# Fitting a nanobody to a KEOPS subunit: acids in a greasy surface

How does a binder cover a hydrophobic surface that has charges in the middle of it? Burying leucines and phenylalanines is generally favorable, but burying an aspartate strips away water that must be replaced by other hydrogen-bond partners. The target here, a KEOPS complex subunit from Methanobacteriaceae, presents this mixture across a site made mostly of helices and a neighboring loop.

Target sequence: MNIKATITFHYHDSKQAEVAHQSLLPDNIGFLESHQEHNSLVCKLIGSSLKTVLATADDLIFSEMMVEKILEI

Starting nanobody (VHH): EVQLVESGGGLVQPGGSLRLSCAASGFLFEAARMSWVRQAPGKGLEWVATISPLHYLIDYVDSVKGRFTISRDNAKKSLYLQMNSLRAEDTAVYYCAKHRPYSPRIDSRGQGTLVTVSS

The two are predicted to dock like this:
Amino acid sequence: MNIKATITFHYHDSKQAEVAHQSLLPDNIGFLESHQEHNSLVCKLIGSSLKTVLATADDLIFSEMMVEKILEI
Amino acid sequence: EVQLVESGGGLVQPGGSLRLSCAASGFLFEAARMSWVRQAPGKGLEWVATISPLHYLIDYVDSVKGRFTISRDNAKKSLYLQMNSLRAEDTAVYYCAKHRPYSPRIDSRGQGTLVTVSS
Repeated sequence: MNIKATITFHYHDSKQAEVAHQSLLPDNIGFLESHQEHNSLVCKLIGSSLKTVLATADDLIFSEMMVEKILEI
Repeated sequence: EVQLVESGGGLVQPGGSLRLSCAASGFLFEAARMSWVRQAPGKGLEWVATISPLHYLIDYVDSVKGRFTISRDNAKKSLYLQMNSLRAEDTAVYYCAKHRPYSPRIDSRGQGTLVTVSS
């Protein structure tokens, strides 16, 4: 069983999206892949169970909340 | 440098309770997915419980469900395991463990605290 989810963060401008991308993911390790598209950060989550994907999503959402604090948005 | 220091282990009778603590330093504790793992004498490591940063995933190995509770206190940078209704098979060294970001893989663990459940 492969489960795929996509979480897309939309920012005000491409600089914010770039900062978010650099802050969240220097490491693509087979459970989370991300790329910047203009003002957005597209995050693809992959796992063999819903619990794996949920745990990855929790990690990602927490990290993005920290990025919003740094960007003051 | 990541440091994880477990405490609270000891000798307890079957049916008893213990509360394990883990003091964390050297990383942003509140951002980390954290686990307890254990190693019984002469056995390999067994995953026991996991708690995610936002608490949306809290999960246990089947053998401890309903008896053990994992929790965290981000202000104190501490991870806990409340162990109730202890059984002889719970005898092990218990380790606090930090996950690699976005991964089920453990990248750091402490030196452990011994729990012995015996008459």

Each round edits the template, meaning the best design so far, and is compared with it. All structures and binding effects are computed estimates that experiments would have to confirm. Numbering is sequential along each chain, with no antibody scheme applied.

## Round 1: A31G

A31G, in the binder's CDR1, gives a better predicted binder. Alanine rests against target F62, whereas glycine only grazes it, and binder L28 now meets the ring. Removing the methyl group may let the loop settle so that the larger leucine can reach. G31 joins the template.

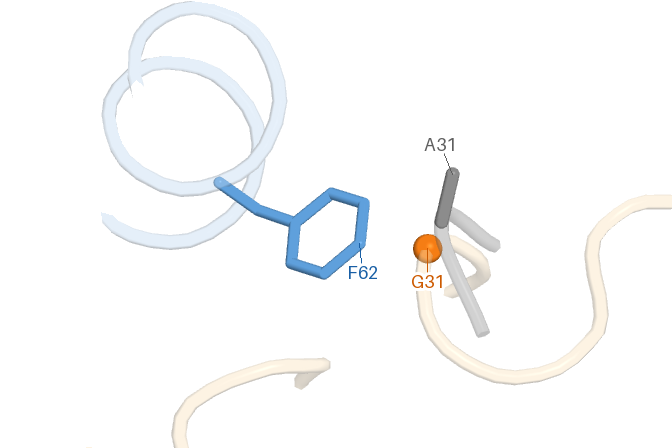
A31G beside target F62, with the old side chain in gray, the new in orange and target residues in blue. Throughout, dashed lines are the polar contacts of just the one model drawn; the text counts only contacts that most of the models share.

## Round 2: L57V+D59E+P104I

With L57V+D59E+P104I, predicted binding is sharply reduced. In the template, binder L57 lies against target K51 and A55, binder D59 forms a salt bridge with that lysine, and binder P104 touches target F31. The variant has no reliable placement, so its contacts cannot identify the damaging edit.

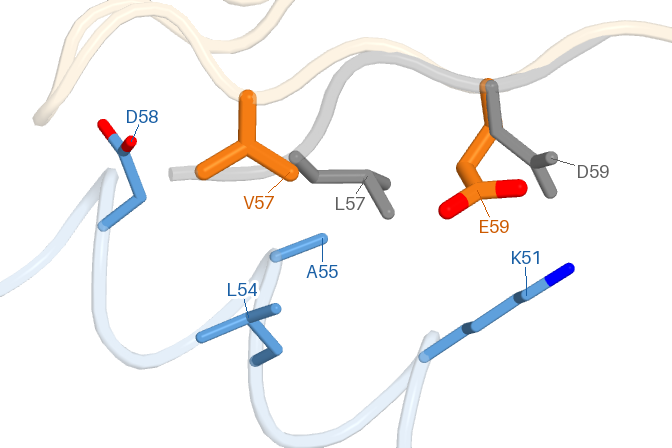
L57V and D59E superimposed on the template pose, with target K51, L54, A55 and D58.

## Round 3: S52F+L54P+P104R

S52F+L54P+P104R is a much poorer predicted binder, with no dependable bound structure. The template hydrogen-bonds to target D58 through its S52 side chain and L54 backbone, both in CDR2. Phenylalanine lacks the hydroxyl and proline lacks the backbone NH, so either could leave the acid short of partners. Arginine near target F31 may also contribute.

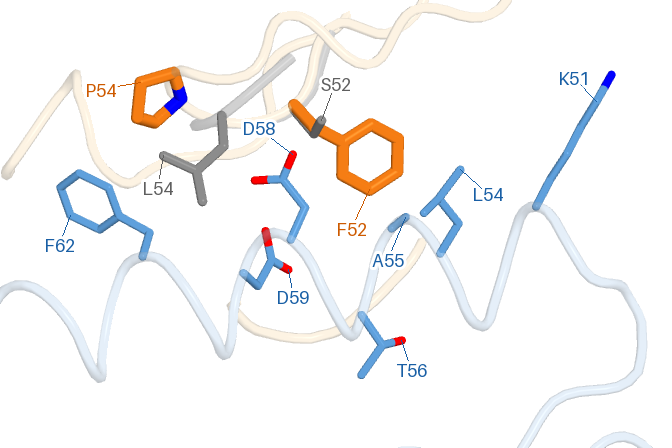
L54P and S52F laid over the template pose, near target A55, D58, D59 and F62.

## Round 4: Y56L

Y56L leaves predicted binding essentially unchanged. Like tyrosine, leucine at this CDR2 position contacts target L54 and D58 and keeps a backbone hydrogen bond to the acid. The aromatic ring appears dispensable, but without a gain the template keeps Y56.

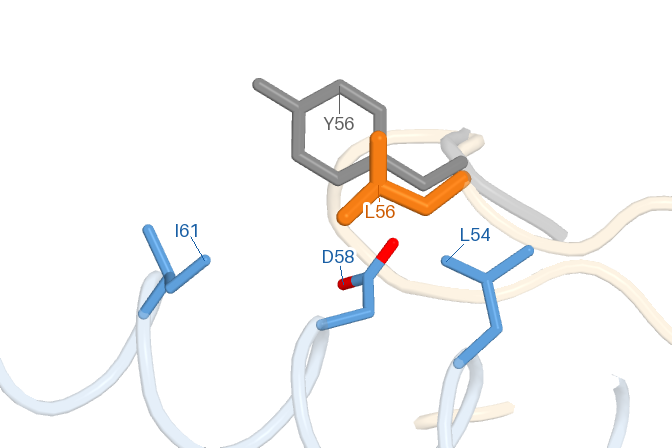
Y56L with target L54, D58 and I61.

## Round 5: L54I+H55K+R100Y

The L54I+H55K+R100Y variant is predicted to bind more weakly. Both edited CDR2 residues keep their backbone bonds to target D58, and isoleucine still touches target I61 and F62, though it loses leucine's contact with M65. In CDR3, Y100 gives up arginine's faint contact with target D27, while binder Y102 gains one with target L25. Altered packing could explain the decline, but no edit is tested separately.

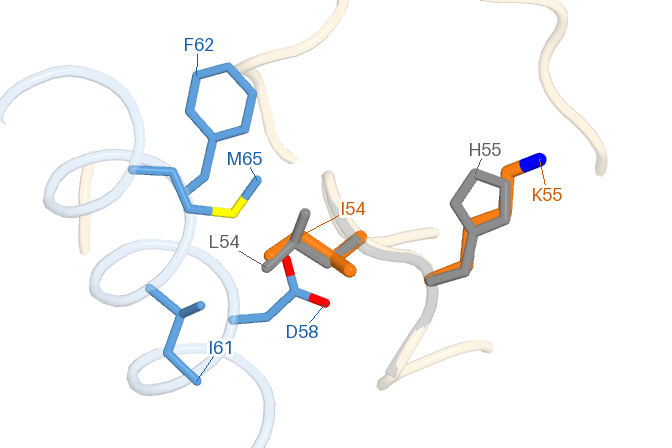
L54I and H55K facing target D58, I61, F62 and M65.

## Round 6: S52H

S52H alone is predicted to destabilize the complex severely. Serine sits against target D58 and hydrogen-bonds to it, while the histidine variant finds no convincing binding position. Histidine can form hydrogen bonds too, so the likely problem is fitting its ring so close to the helix.

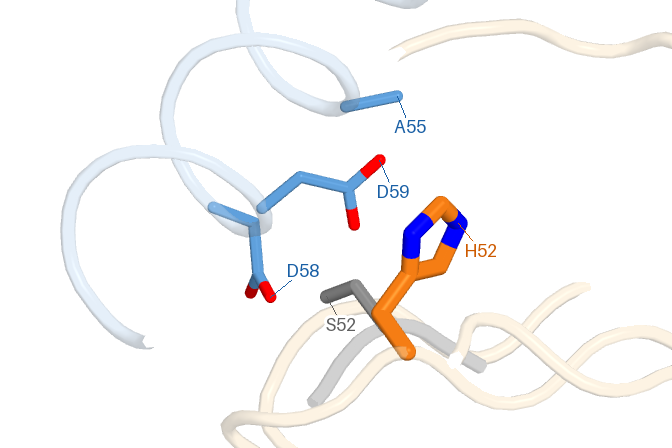
S52H near target A55, D58 and D59.

## Round 7: G31I+D59F+R100L

G31I+D59F+R100L greatly reduces predicted binding and leaves the binder's orientation uncertain. D59F removes the binder's counter-charge to target K51, G31I adds bulk near target F62, and R100L takes a positive charge from the vicinity of target D27. Any of these could be costly.

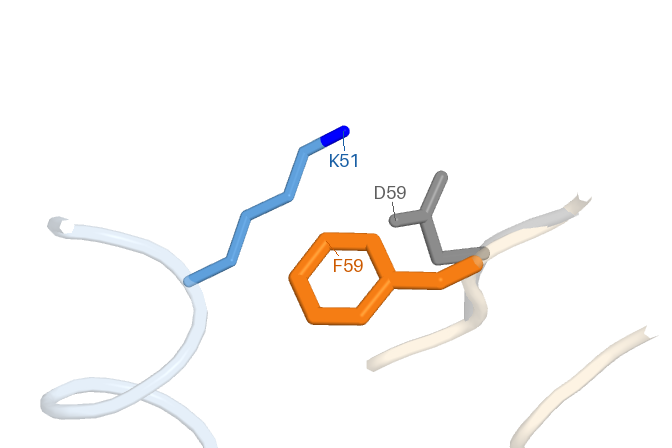
Binder edit D59F mapped onto the template pose, beside target K51.

## Round 8: S52T+P53A+Y56L

With S52T+P53A+Y56L, the modelled interface improves. Binder T52 preserves the hydrogen bond to target D58 and adds contact with target A55, which binder L57 relinquishes. Binder A53 still touches target F62 and now bonds to D58 through its backbone, while L56 keeps tyrosine's contacts.

Replacing proline frees an NH for the carboxylate, and threonine adds a methyl group without sacrificing the hydroxyl. Since Y56L was neutral alone, one or both of these probably account for the gain. All three edits are carried forward.

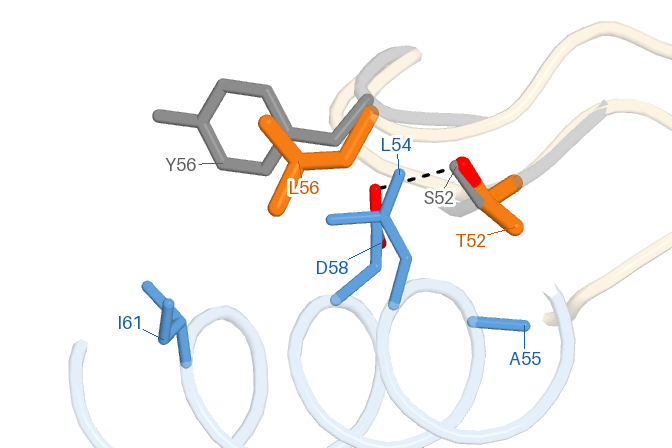
Y56L and S52T against target L54, A55, D58 and I61.

## Round 9: G31L+R33I+L56I

G31L+R33I+L56I is predicted to bind far more weakly, and no trustworthy complex emerges. Binder R33, in CDR1, normally contacts target A55 and forms a salt bridge with target D59, which isoleucine cannot do. That is a plausible cause, although crowding near target F62 or β-branching in the loop around target D58 could matter too.

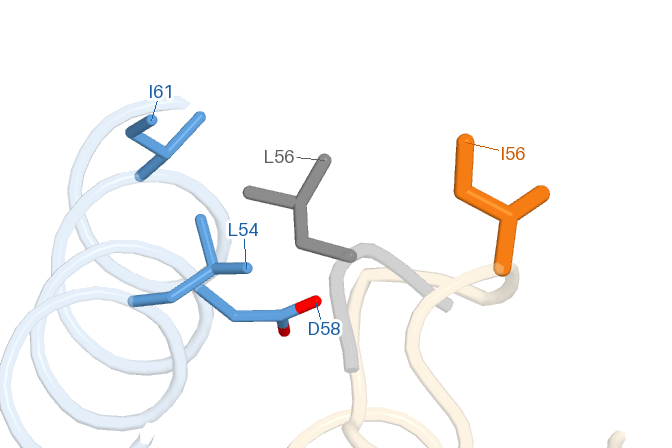
L56I overlaid on the template pose, with target L54, D58 and I61.

## Round 10: L56G+P101R+Y102F

L56G+P101R+Y102F is predicted to bind more tightly. In CDR3, P101 only skims target D59, but R101 hydrogen-bonds to the backbone of target S23 and L25, where a helix gives way to a loop. Arginine's long, donor-rich side chain suits the carbonyls often exposed at such places.

Binder F102 loses tyrosine's side-chain hydrogen bond to target S63, yet packs more broadly, adding target L24, P26 and S63 to L32, D59 and L60. Its backbone bond to target D59 survives. Binder G56 sheds its packing but keeps its bond to target D58, and binder L57 now reaches target L54. The credit cannot be divided, and all three edits enter the template.

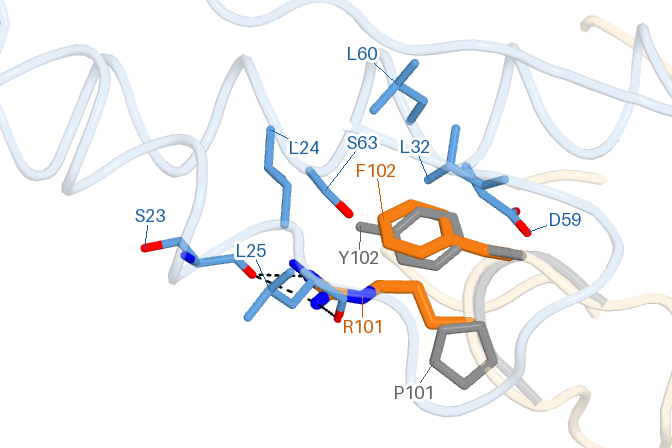
Y102F and P101R among target S23, L24, L25, L32, D59, L60 and S63.

## Round 11: E30M+R100I+R101L

Under E30M+R100I+R101L, the modelled interface deteriorates markedly. Binder M30 gains fuller contact with target F62, but I100 has no stable partner, and L101 trades the bonds to target S23 and L25 for contact with target D59.

CDR2 changes as well. Binder A53 leaves target F62, and target D58 loses its packing with binder L54 and its bond to G56, while engaging binder H55 more closely. The edits seem to disturb how the whole binder sits.

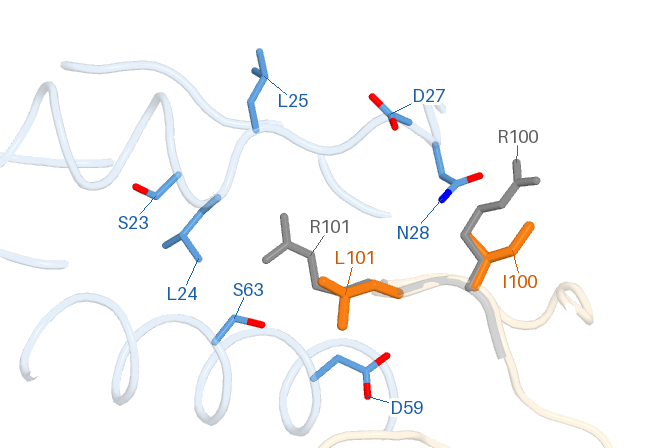
R101L and R100I near target S23, L25, D27, N28 and D59.

## Round 12: L28M+R33Y+L54H

L28M+R33Y+L54H yields a far poorer predicted binder, whose placement is unresolved. Tyrosine cannot reproduce the salt bridge to target D59, and histidine brings polarity where leucine covered target I61 and F62. L28M alters another partner of that phenylalanine, so several losses may combine.

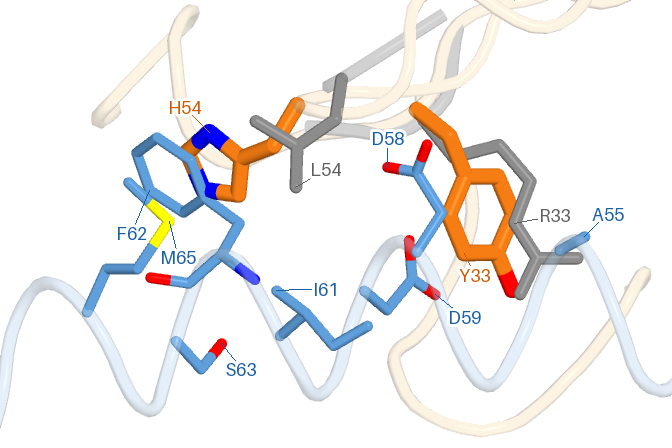
L54H and R33Y placed on the template pose, facing target A55, D58, D59, I61 and F62.

## Round 13: L57Q+R101K+S103G

Predicted binding falls steeply with L57Q+R101K+S103G, and the new contacts cannot be read reliably. Glutamine replaces a leucine lying against target K51 and L54. Lysine retains arginine's charge but may be unable to bridge target S23 and L25, and glycine may loosen CDR3.

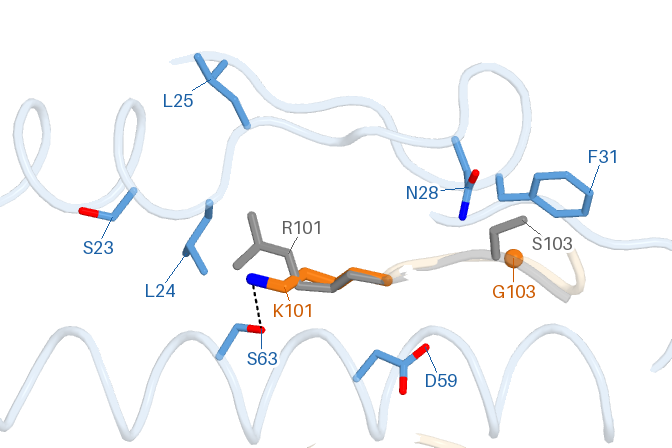
R101K and S103G with target S23, L25, N28, F31 and D59.

## Round 14: H55Q

H55Q makes no appreciable difference to predicted binding, and the template stays as it is. Both residues bond to target D58 through the backbone, which probably explains why the swap is tolerated.

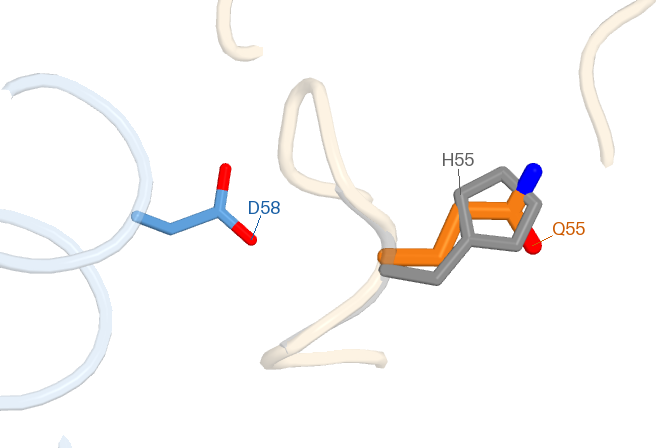
H55Q next to target D58.

## Round 15: R101L

On its own, R101L is predicted to destabilize the complex substantially. The hydrogen bonds to target S23 and L25 disappear, and a nonpolar side chain lies against the charged target D59. The CDR2 changes of round 11 recur, including the lost bond from binder G56 to target D58. This edit is therefore enough to reproduce that pattern, suggesting that R101 helps position the binder beyond its own loop.

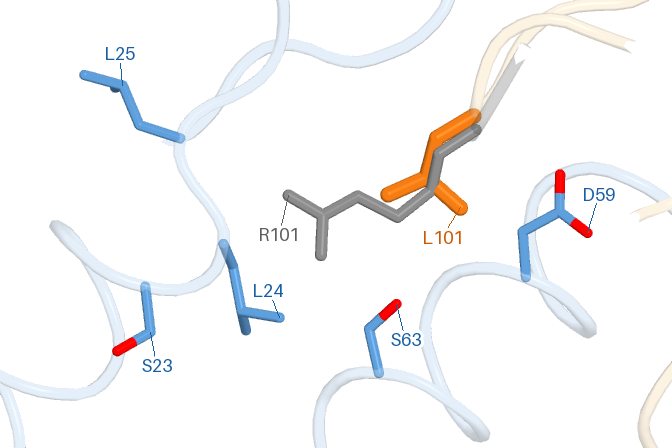
R101L beside target S23, L24, L25, D59 and S63.

## Round 16: H55F+R101L+S103G

H55F+R101L+S103G is predicted to bind much more weakly. Binder F55 adds packing against target D58 and I61, the backbones of L101 and F102 bond to target N28, and G103 makes only glancing contact. However, arginine's bonds are gone, as are the same CDR2 contacts lost with R101L alone. The additions apparently cannot compensate.

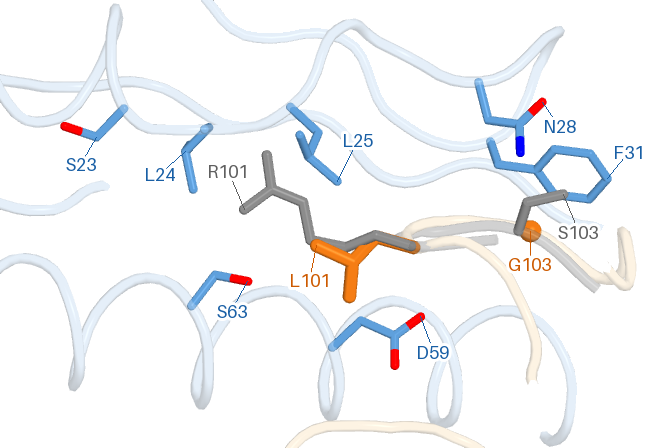
R101L and S103G among target S23, L25, N28, F31 and D59.

## Round 17: E30R+R33S+S103D

E30R+R33S+S103D strongly reduces predicted binding, leaving no well-defined complex. R33S removes the salt bridge to target D59, while S103D puts a negative charge near that same acid, so repulsion is a reasonable suspect. The effect of E30R, at the edge of target F62, is unknown.

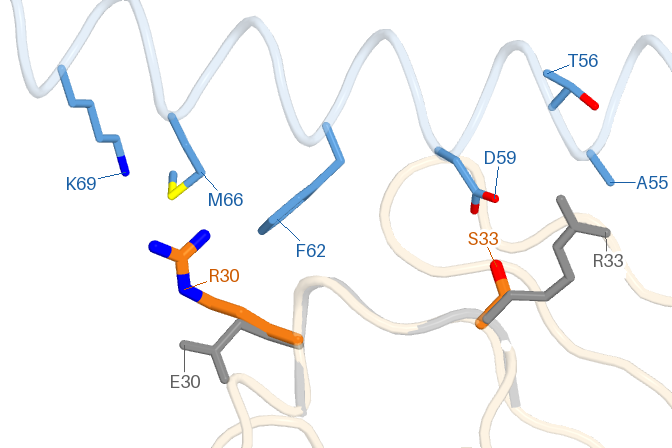
R33S and E30R superimposed on the template pose, with target A55, D59, F62 and K69.

## Round 18: L57Y+R101T+S103W

L57Y+R101T+S103W is a much poorer predicted binder, without a credible bound arrangement. Threonine is probably too short to reach target S23 and L25 as arginine does. The new aromatic rings may also crowd the interface, Y57 near target K51 and W103 near target F31.

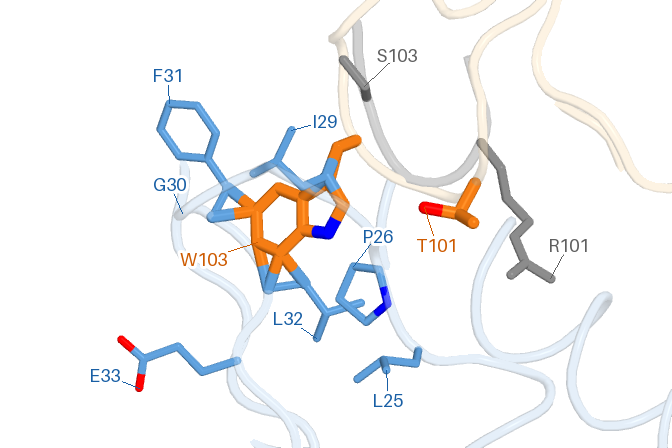
R101T and S103W near target L25, P26, F31 and L32.

## What this target wants from a binder

The best design is the template from round 10, a far better predicted binder than the start. It carries A31G+S52T+P53A+Y56G+P101R+Y102F.

Final sequence: EVQLVESGGGLVQPGGSLRLSCAASGFLFEGARMSWVRQAPGKGLEWVATITALHGLIDYVDSVKGRFTISRDNAKKSLYLQMNSLRAEDTAVYYCAKHRRFSPRIDSRGQGTLVTVSS

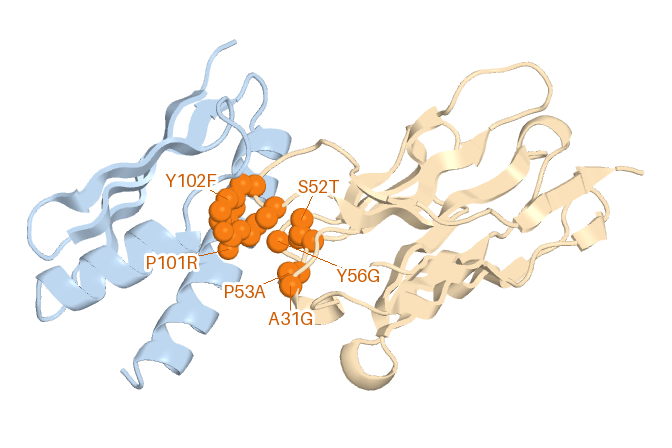
The whole final complex, with the target in pale blue, the binder in pale orange and side chains that differ from the start as orange spheres.

The predictions favor a CDR2 that surrounds target D58 with hydrogen bonds, using a small hydroxyl side chain at binder position 52 and the backbone of positions 53 to 56. Side chains at 55 and 56 allow some freedom. Nearby, binder R33 pairs with target D59, and binder D59 with target K51, although neither salt bridge is tested in isolation.

In CDR3, the models prefer arginine at 101 to reach the backbone of target S23 and L25, and an aromatic ring at 102 against target L32 and L60. Nonpolar residues complete the interface: binder L28, A53 and L54 gather around target F62, with G31 apparently making room, while binder L57 and P104 cover target L54 and F31 respectively.

The clearest things to avoid are bulk at binder position 52 and leucine in place of R101. Combined edits also argue against removing the salt bridges or putting proline in the backbone that holds target D58. Overall, predicted binding is best when hydrophobic packing leaves the target's acids and exposed backbone with polar partners.